The starting design is a nanobody directed at a head-tail adaptor protein from Aquisalinus, possibly a single domain of it. In the model, all three CDRs and a little of the framework rest against a surface made largely of the target's strands.

Target sequence: MIGTLTEQVTLLTRQRTPDGGGGAAVTWEEGDTLPAQTESLSSRRDTTGERDIGLLRLRVTLRHRADIGHDTRLSHDGRTFRITSIQRTGEGREWLQLDCEEVCR

Starting nanobody: EVQLVESGGGLVQAGGSLRLSCAASGSISSIAIMGWYRQAPGKQRVVVASIKGTTDPHYSNSVKGRFTISRDNAKNTVYLQMNSLKPEDTAVYYCWLFISPPRDYWGQGTQVTVSS

This is the structural model for those sequences.
């Protein structure tokens, strides 16, 4: 397929640490690094014809696992991505397809 | 199609070493990622190590510093050198190959048993 790559992505898990004042600090800890198909998504035009400059969108497909949810982030090629949608694909529903958007600095 | 054949498993005392090999038969793209998963009794199959090409290895946190993955593309073979083995490393180790568009291949598995 044109535009798809065989890459590795690292899962990031959200950690909350109580701060003693009634709130919590959030950090992201590295988990497994997994082989995945990646595909760069072109921005679809909005009604003004503009798109987010400098923010990447990525479709990531990897072997199904139960611990990936919308609170999971991905690290790939020095960039961090949040998951915007999760779908199961394949005849046996054996793949997770993750649509992802780069997190702003 | 692609077949993966593991070898090198066995019984070893804690602190010992084993070297696993996995040969792939058939045509394999050089961009394929090869690696190892393991499954302990009653647990899910989890990634141990993977390598893209010959120079880009990755390891689970539980094996970093103790295990080394390497790949010989001319032989379509991946190796896992397992040092400083612990009873927690006892599992069936599966060779695994992944390529886009998404497709993977699994070996039959080789038992590694680490006695205390």
């Amino acid at each position: 397929m044109i535009g798809t790559l065989t890459e590795q992505v690292t899962l990031l898990t959200r950690q909350r640490t109580p701060d003693g004042g009634g709130g919590a600090a959030v950090t992201w800890e590295e988990g497994d690094t997994l082989p995945a198909q990646t595909e760069s998504l072109s921005s679809r035009r909005d009604t003004t014809g503009e798109r987010d400059i400098g923010l990447l969108r990525l479709r990531v497909t990897l072997r199904h696992r139960a611990d990936i949810g919308h609170d999971t982030r991905l690290s790939h090629d020095g960039r961090t991505f949040r998951i915007t949608s999760i779908q199961r694909t394949g005849e046996g529903r054996e793949w997770l397809q993750l649509d992802c958007e780069e997190v702003c600095r | 199609e692609v077949q993966l054949v593991e070898s090198g498993g066995g019984l070893v005392q804690a602190g010992g070493s084993l070297r696993l090999s996995c040969a792939a038969s058939g045509s394999i793209s050089s961009i394929a990622i090869m690696g190892w998963y393991r499954q302990a009794p009653g647990k899910q199959r989890v990634v141990v190590a993977s390598i893209k090409g010959t120079t880009d290895p990755h390891y689970s946190n539980s094996v970093k510093g103790r295990f080394t993955i390497s790949r010989d593309n001319a032989k379509n073979t991946v190796y896992l050198q397992m040092n400083s083995l612990k009873p927690e490393d006892t599992a069936v180790y599966y060779c695994w190959l992944f390529i886009s568009p998404p497709r993977d291949y699994w070996g039959q598995g080789t038992q590694v048993t680490v006695s205390s």

Residues are numbered sequentially along each chain, not by an antibody scheme. The binder's Ile33, in CDR1, lies against target Thr6, Glu7, Gln8 and Pro35, and its framework Val47 against target Asp32 and Leu34. CDR2 makes polar contacts along target residues 6 to 8, while CDR3 stretches from target Leu5 and Thr6 across Pro35 and Gln37 to Arg63 and Trp95.

Every structure here, and every gain, loss or tie, is a computational estimate rather than a measurement. A script chooses the edits, always in the binder. Each mutant is compared with its parent, the best design so far, and its edits carry forward only if it comes out ahead.

## Mutant 1

The edits are His58 to Lys in CDR2 and Pro102 to Asp in CDR3. His58 hydrogen-bonds to target Gln8 and packs against Gln8 and Thr33, while Pro102 rests on target Gln37, Thr61 and Trp95.

The mutant comes out ahead in the prediction and becomes the parent. Lys58 keeps the packing without the hydrogen bond, and Asp102 makes no lasting contact. Binder Pro101 now meets target Gln37, and the backbones of binder Asp56 and Ile99 bond to target Gln8 and Thr6, respectively. Binder Ser100 loses bonds to target Leu5 and Thr6 and its packing on Gln37. The gain may come from CDR3 resettling, though neither edit is tested alone.

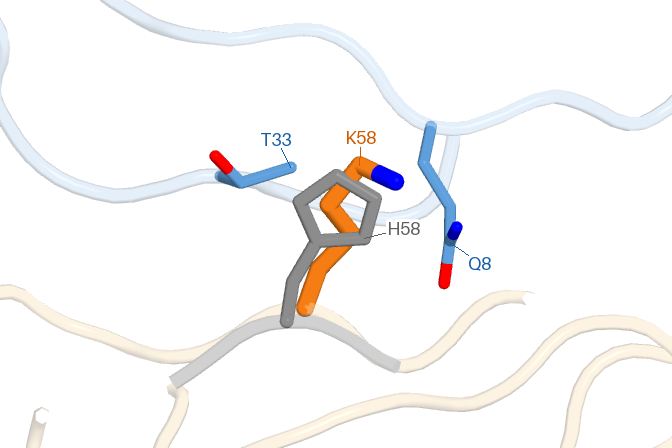
His58 to Lys beside target Gln8 and Thr33, with the old side chain in gray, the new one in orange and target residues in blue. In every panel, a dashed line is a polar contact in that particular model; some don't hold up in repeat predictions, and the text doesn't count them.

## Mutant 2

In CDR3, Arg103 goes to Ser and Asp104 to Asn. Arg103 has no consistent partner, whereas Asp104 forms a salt bridge with target Arg63 and leans on Trp95.

This pair is predicted to strengthen binding, and both edits enter the parent. Ser103 also has no steady contact, and Asn104 stays on target Trp95 without the salt bridge. Binder Trp96 gains packing on target Arg63, while binder Ile33 leaves target Gln8. An aromatic ring against arginine may compensate for the lost charge pair, but the contacts do not clearly explain the gain.

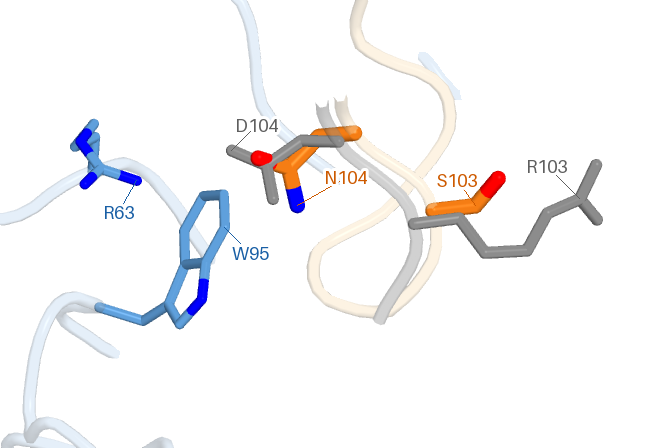
Asp104 to Asn and Arg103 to Ser, with target Arg63 and Trp95.

## Mutant 3

Asp56 to Lys in CDR2 accompanies Pro101 to Leu in CDR3. Asp56 bonds to target Gln8 through both backbone and side chain, and Pro101 sits on target Gln37, Thr61 and Trp95.

The prediction puts this mutant far behind, with no reliable placement on the target, so the parent stays. Lysine cannot accept a hydrogen bond as aspartate does, and leucine lacks proline's backbone restraint. Either could be responsible.

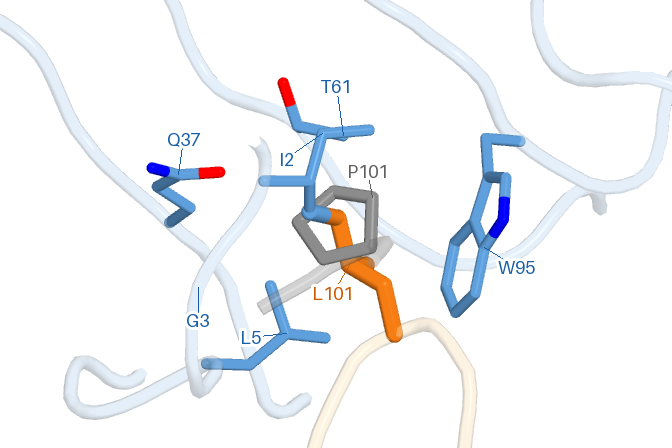
Pro101 to Leu near target Gln37, Thr61 and Trp95.

## Mutant 4

This mutant has Ile31 to Asn in CDR1 and Lys52 to Tyr in CDR2. Ile31 only grazes target Thr6. Lys52 bonds to the backbone of target Thr6 and forms a salt bridge with Glu7.

Binding is predicted to weaken greatly, and the model finds no convincing arrangement. Lys52 is the likelier loss, since tyrosine has no positive charge to offer the target's glutamate.

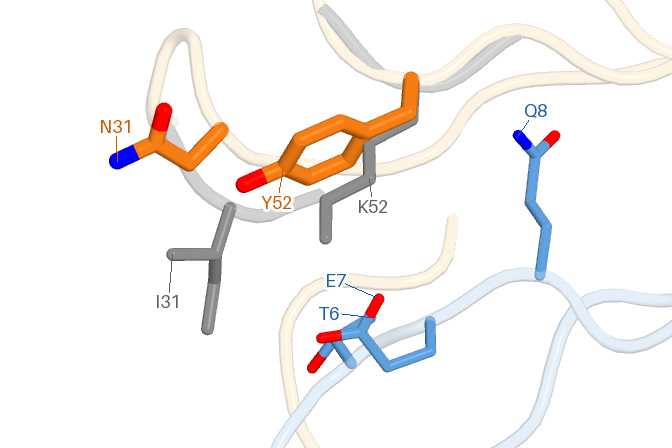
Lys52 to Tyr and Ile31 to Asn, overlaid on the parent's pose beside target Thr6, Glu7 and Gln8.

## Mutant 5

Asp56, which hydrogen-bonds to target Gln8, becomes Asn. Pro101, against target Gln37, Thr61 and Trp95, becomes Tyr.

The mutant comes out far behind in the prediction, and its position is uncertain. Asparagine keeps aspartate's size and can still hydrogen-bond, so suspicion falls more on the loss of the compact proline, although the missing charge could also matter.

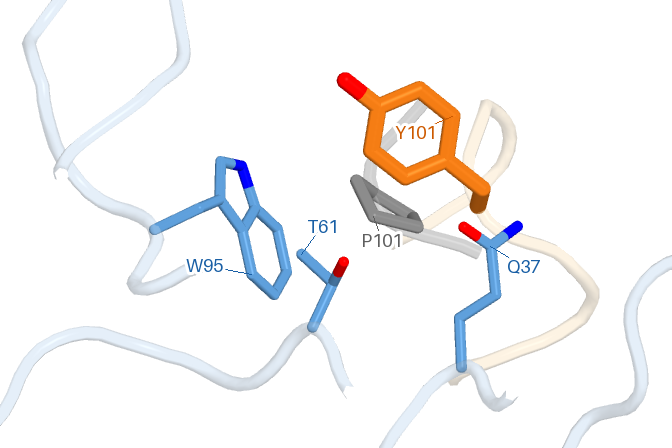
Pro101 to Tyr, overlaid on the parent's pose with target Gln37, Thr61 and Trp95.

## Mutant 6

Here the edits are Ile31 to Leu and Lys52 to Gln. Ile31 brushes target Thr6, and Lys52 engages target Glu7 and the Thr6 backbone.

A large weakening of binding is predicted, with no dependable pose. Leucine is a mild change at a marginal contact, which points to position 52. Glutamine can donate hydrogen bonds but cannot form a salt bridge, suggesting that polarity alone is not enough there.

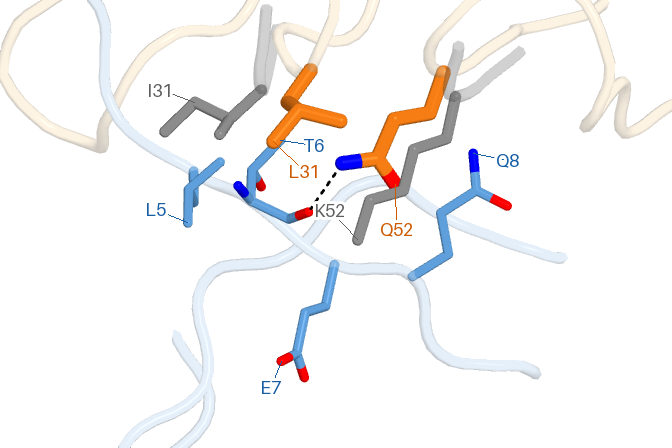
Lys52 to Gln and Ile31 to Leu near target Thr6, Glu7 and Gln8.

## Mutant 7

CDR3 takes Ile99 to Leu and Pro101 to Lys. The Ile99 backbone bonds to target Thr6, and Pro101 covers target Gln37, Thr61 and Trp95.

In the prediction, the mutant falls far behind. The nanobody shifts, leaving Leu99 only faintly in touch with target Thr6. Lys101 lies on target Thr61 and Trp95 and makes a backbone bond to Gln37. In CDR2, Asp56 loses its bonds to target Gln8 and Ser50 leaves target Pro35. The shape of CDR3 thus seems to affect how CDR2 sits.

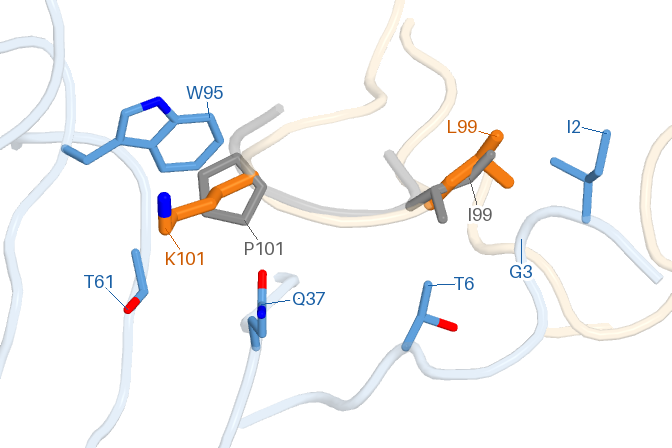
Pro101 to Lys and Ile99 to Leu, with target Thr6, Gln37, Thr61 and Trp95.

## Mutant 8

Ser50 to Thr in CDR2 is paired with Phe98 to Arg in CDR3. Ser50 bonds to target Gln8 and touches Pro35. Phe98 nestles among target Thr6, Pro35, Ala36, Gln37 and Trp95.

These edits are predicted to weaken binding sharply, and no clear docking emerges. Arginine probably suits this uncharged patch poorly, and threonine's extra methyl may crowd position 50.

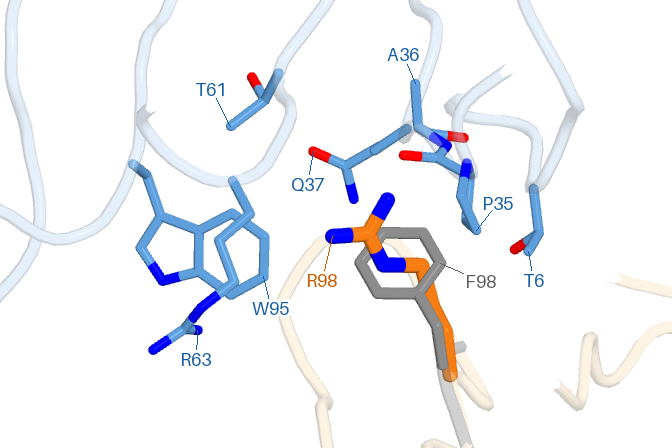
Phe98 to Arg, overlaid on the parent's pose among target Thr6, Pro35, Ala36, Gln37 and Trp95.

## Mutant 9

Lys52 changes to Tyr and, in CDR3, Trp96 to Asp. Lys52 holds target Glu7 and the Thr6 backbone, while Trp96 lies against target Pro35, Arg63 and Trp95.

The parent remains far ahead in the prediction, and the mutant cannot be placed with confidence. It gives up both a charge pair and a broad aromatic surface. Tyr52 also appears in mutant 4, so the separate cost of Asp96 is unknown.

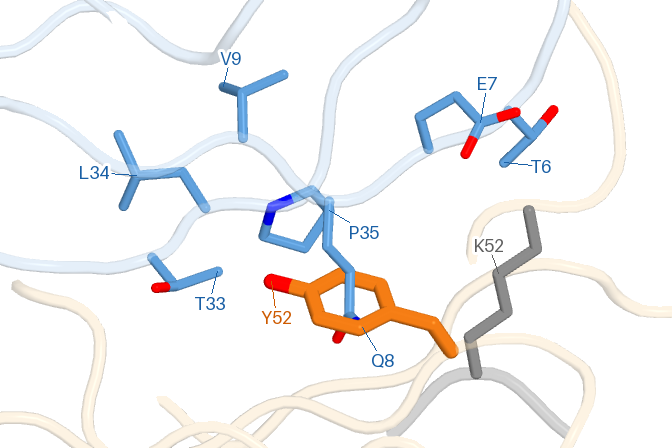
Lys52 to Tyr, overlaid on the parent's pose near target Thr6, Glu7 and Gln8.

## Mutant 10

Neighbouring CDR2 residues change, Ser50 to Pro and Ile51 to Phe. Ser50 contacts target Gln8 and Pro35, while Ile51 scarcely reaches target Gln8.

Predicted binding weakens a great deal, with no settled orientation. Proline removes the hydroxyl available to target Gln8 and may distort the binder's strand. A bulky phenylalanine could also disturb the base of the loop.

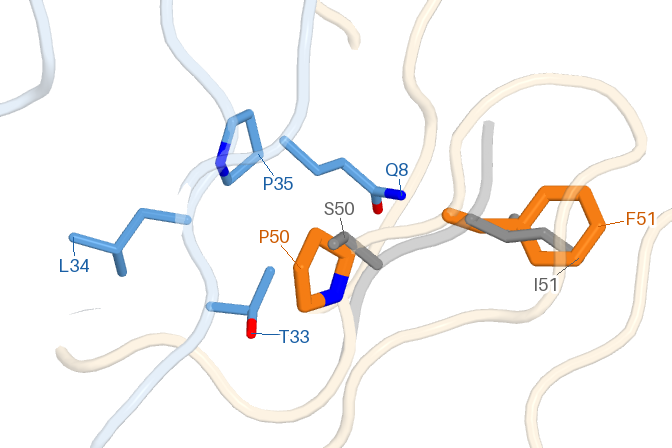
Ser50 to Pro and Ile51 to Phe, overlaid on the parent's pose with target Gln8, Thr33, Leu34 and Pro35.

## Mutant 11

The edits are Ile51 to Tyr and Lys52 to Thr. Ile51 lightly touches target Gln8, and Lys52 bonds to target Glu7 and the Thr6 backbone.

This mutant lands far behind in the prediction, without a trustworthy pose. Threonine is short and neutral, so the result again fits a need for lysine's charge, though the ring at position 51 may contribute.

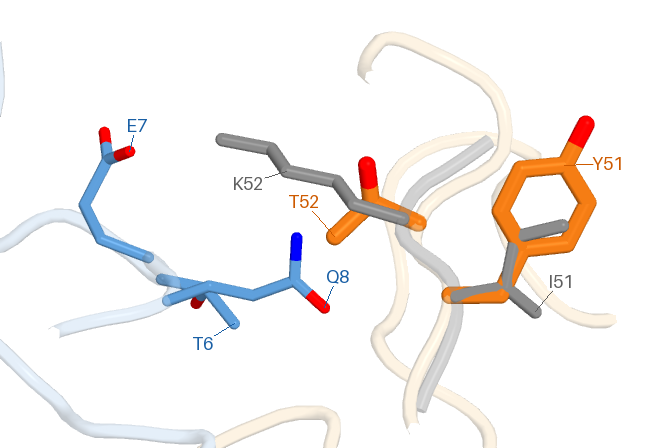
Lys52 to Thr and Ile51 to Tyr, overlaid on the parent's pose beside target Thr6, Glu7 and Gln8.

## Mutant 12

Pro101 to Val comes with Asn104 to Asp, the starting residue at that position. Pro101 rests on target Gln37, Thr61 and Trp95, and Asn104 also touches that tryptophan.

The mutant comes out behind in the prediction, by a plain rather than a large margin. Val101 keeps proline's partners and adds a backbone bond to target Gln37, and Asp104 restores the salt bridge to target Arg63. Other contacts appear, including binder Ile33 and Ser50 with target Gln8, but binder Asp56 loses its side-chain bond to that glutamine. That loss or a looser CDR3 may outweigh the additions.

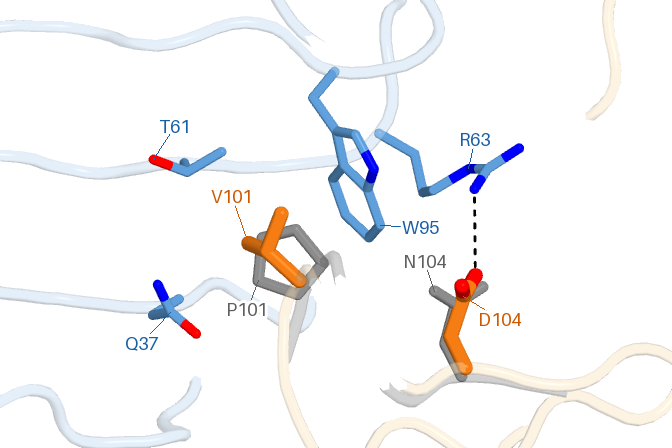
Pro101 to Val and Asn104 to Asp, with target Gln37, Thr61, Arg63 and Trp95.

## Mutant 13

Ser50, beside target Gln8 and Pro35, becomes Asn. Pro101, on target Gln37, Thr61 and Trp95, becomes Lys.

The pair is predicted to weaken binding severely, leaving the pose unresolved. Asparagine may be too large for serine's place, but Lys101 is shared with mutant 7 and could account for the drop.

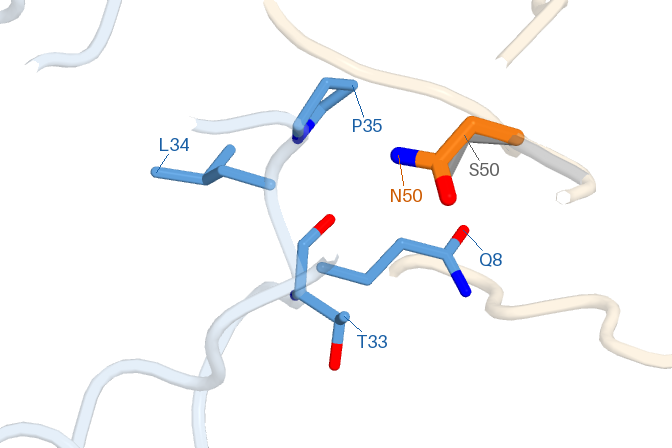
Ser50 to Asn, overlaid on the parent's pose near target Gln8, Thr33, Leu34 and Pro35.

## Mutant 14

CDR3 receives Phe98 to Tyr and Pro101 to Thr. Both original residues contact target Gln37 and Trp95, with Phe98 also reaching Thr6, Pro35 and Ala36, and Pro101 reaching Thr61.

The prediction leaves the mutant far behind and gives it no firm placement. Each edit adds a hydroxyl where a nonpolar side chain packs, which may be costly if it finds no partner.

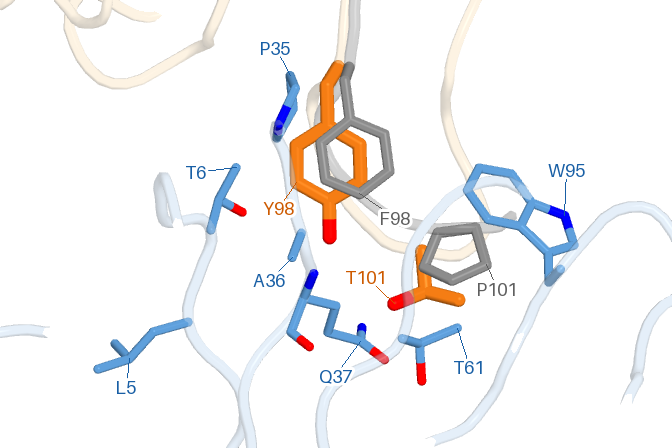
Phe98 to Tyr and Pro101 to Thr, overlaid on the parent's pose with target Pro35, Gln37, Thr61 and Trp95.

## Mutant 15

Ile33 to His in CDR1 joins Ser100 to Phe in CDR3. Ile33 packs against target Thr6, Glu7 and Pro35, while Ser100 only skims target Gln37.

Much weaker binding is predicted, and the model cannot seat the nanobody reliably. A flat, polar histidine may fit isoleucine's place badly, or phenylalanine may crowd the loop.

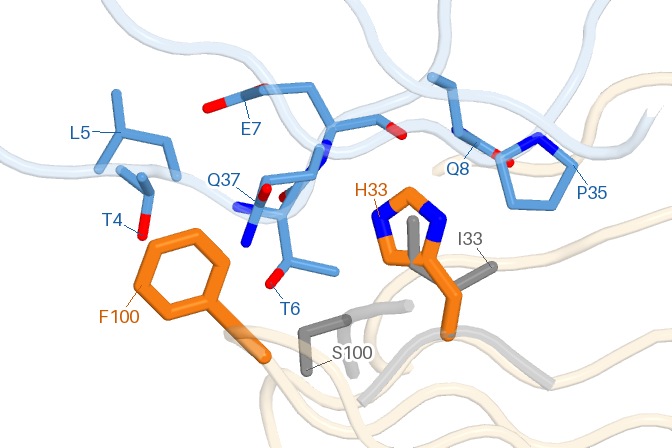
Ile33 to His and Ser100 to Phe, overlaid on the parent's pose with target Thr6, Glu7, Pro35 and Gln37.

## Mutant 16

This mutant carries Phe98 to Trp and Pro101 to Ile. Phe98 lies among target Thr6, Pro35, Ala36, Gln37 and Trp95, and Pro101 against target Gln37, Thr61 and Trp95.

It comes out behind in the prediction, though not drastically. Ile101 retains proline's partners, and Trp98 keeps all of phenylalanine's except target Gln37. Binder Asn104 gains a bond to target Arg63, binder Ile33 trades target Glu7 for Gln8, and binder Ser50 loses target Gln8 and Pro35. Hydrophobic replacements seem to preserve the local packing, but their bulk may displace CDR2.

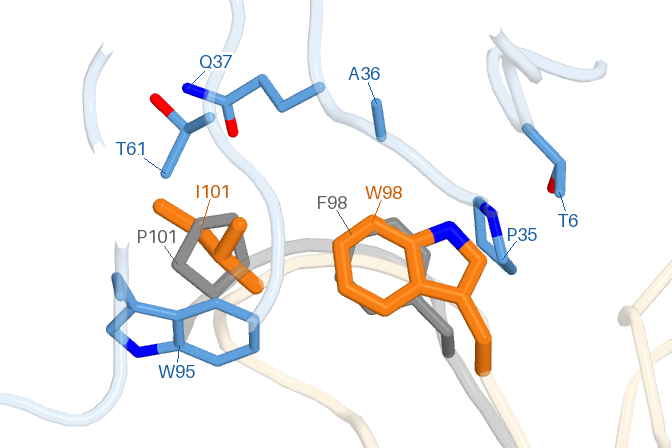
Phe98 to Trp and Pro101 to Ile among target Thr6, Pro35, Ala36, Gln37, Thr61 and Trp95.

## Mutant 17

Lys58 goes to Phe and Phe98 to Thr. Lys58 lies along target Gln8 and Thr33, and Phe98 spans target Thr6, Pro35, Ala36, Gln37 and Trp95.

Binding is predicted to weaken greatly, with no credible pose. Threonine is probably too small to fill the ring's place, and the effect of Phe58 cannot be separated out.

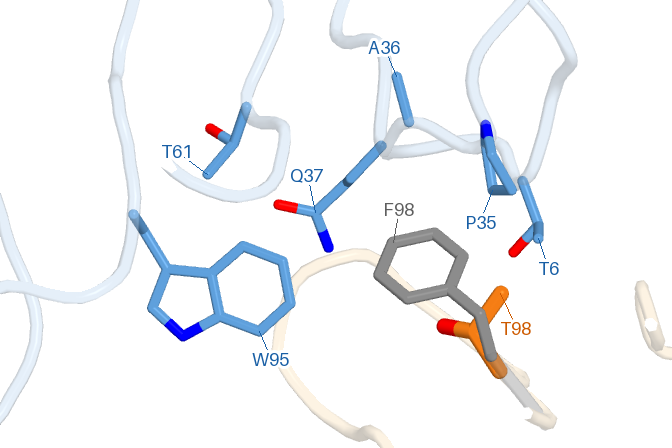
Phe98 to Thr, overlaid on the parent's pose with target Thr6, Pro35, Ala36, Gln37 and Trp95.

## The final design

The best design overall is mutant 2, carrying His58 to Lys, Pro102 to Asp, Arg103 to Ser and Asp104 to Asn. It comes out far ahead of the start in the prediction, and its modelled interface is moderately confident.

Final nanobody: EVQLVESGGGLVQAGGSLRLSCAASGSISSIAIMGWYRQAPGKQRVVVASIKGTTDPKYSNSVKGRFTISRDNAKNTVYLQMNSLKPEDTAVYYCWLFISPDSNYWGQGTQVTVSS

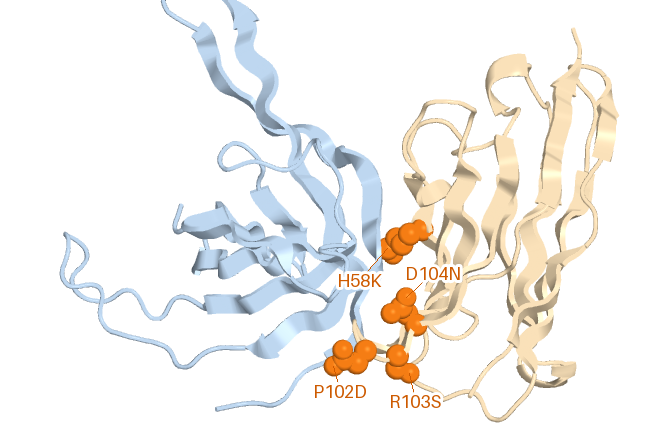
The whole final complex, with the target in pale blue, the binder in pale orange and side chains that differ from the start as orange spheres.

## What the target wants

Because edits come in pairs, preferences at single positions are inferences. Along target Thr6, Glu7 and Gln8, the predictions favor a lysine at binder position 52 for the salt bridge, a small serine at 50 and an aspartate at 56 for hydrogen bonds, and a CDR3 shape that brings the Ile99 backbone to target Thr6.

Across target Pro35, Ala36, Gln37, Thr61 and Trp95, they favor close nonpolar packing from binder Ile33, Trp96, Phe98 and the rigid Pro101. Target Arg63 does not seem to need a salt bridge, as the best design meets it with Trp96 and framework Trp106 and has a neutral Asn104. At the edge, binder Val47, Lys58 and Asn61 contact target residues between Glu30 and Leu34.

The predictions argue against removing the charge at binder position 52, replacing Ser50, putting aromatic rings at 51, or placing polar side chains at 98 and 101. Even hydrophobic substitutes at those last two positions appear only in mutants that trail the parent.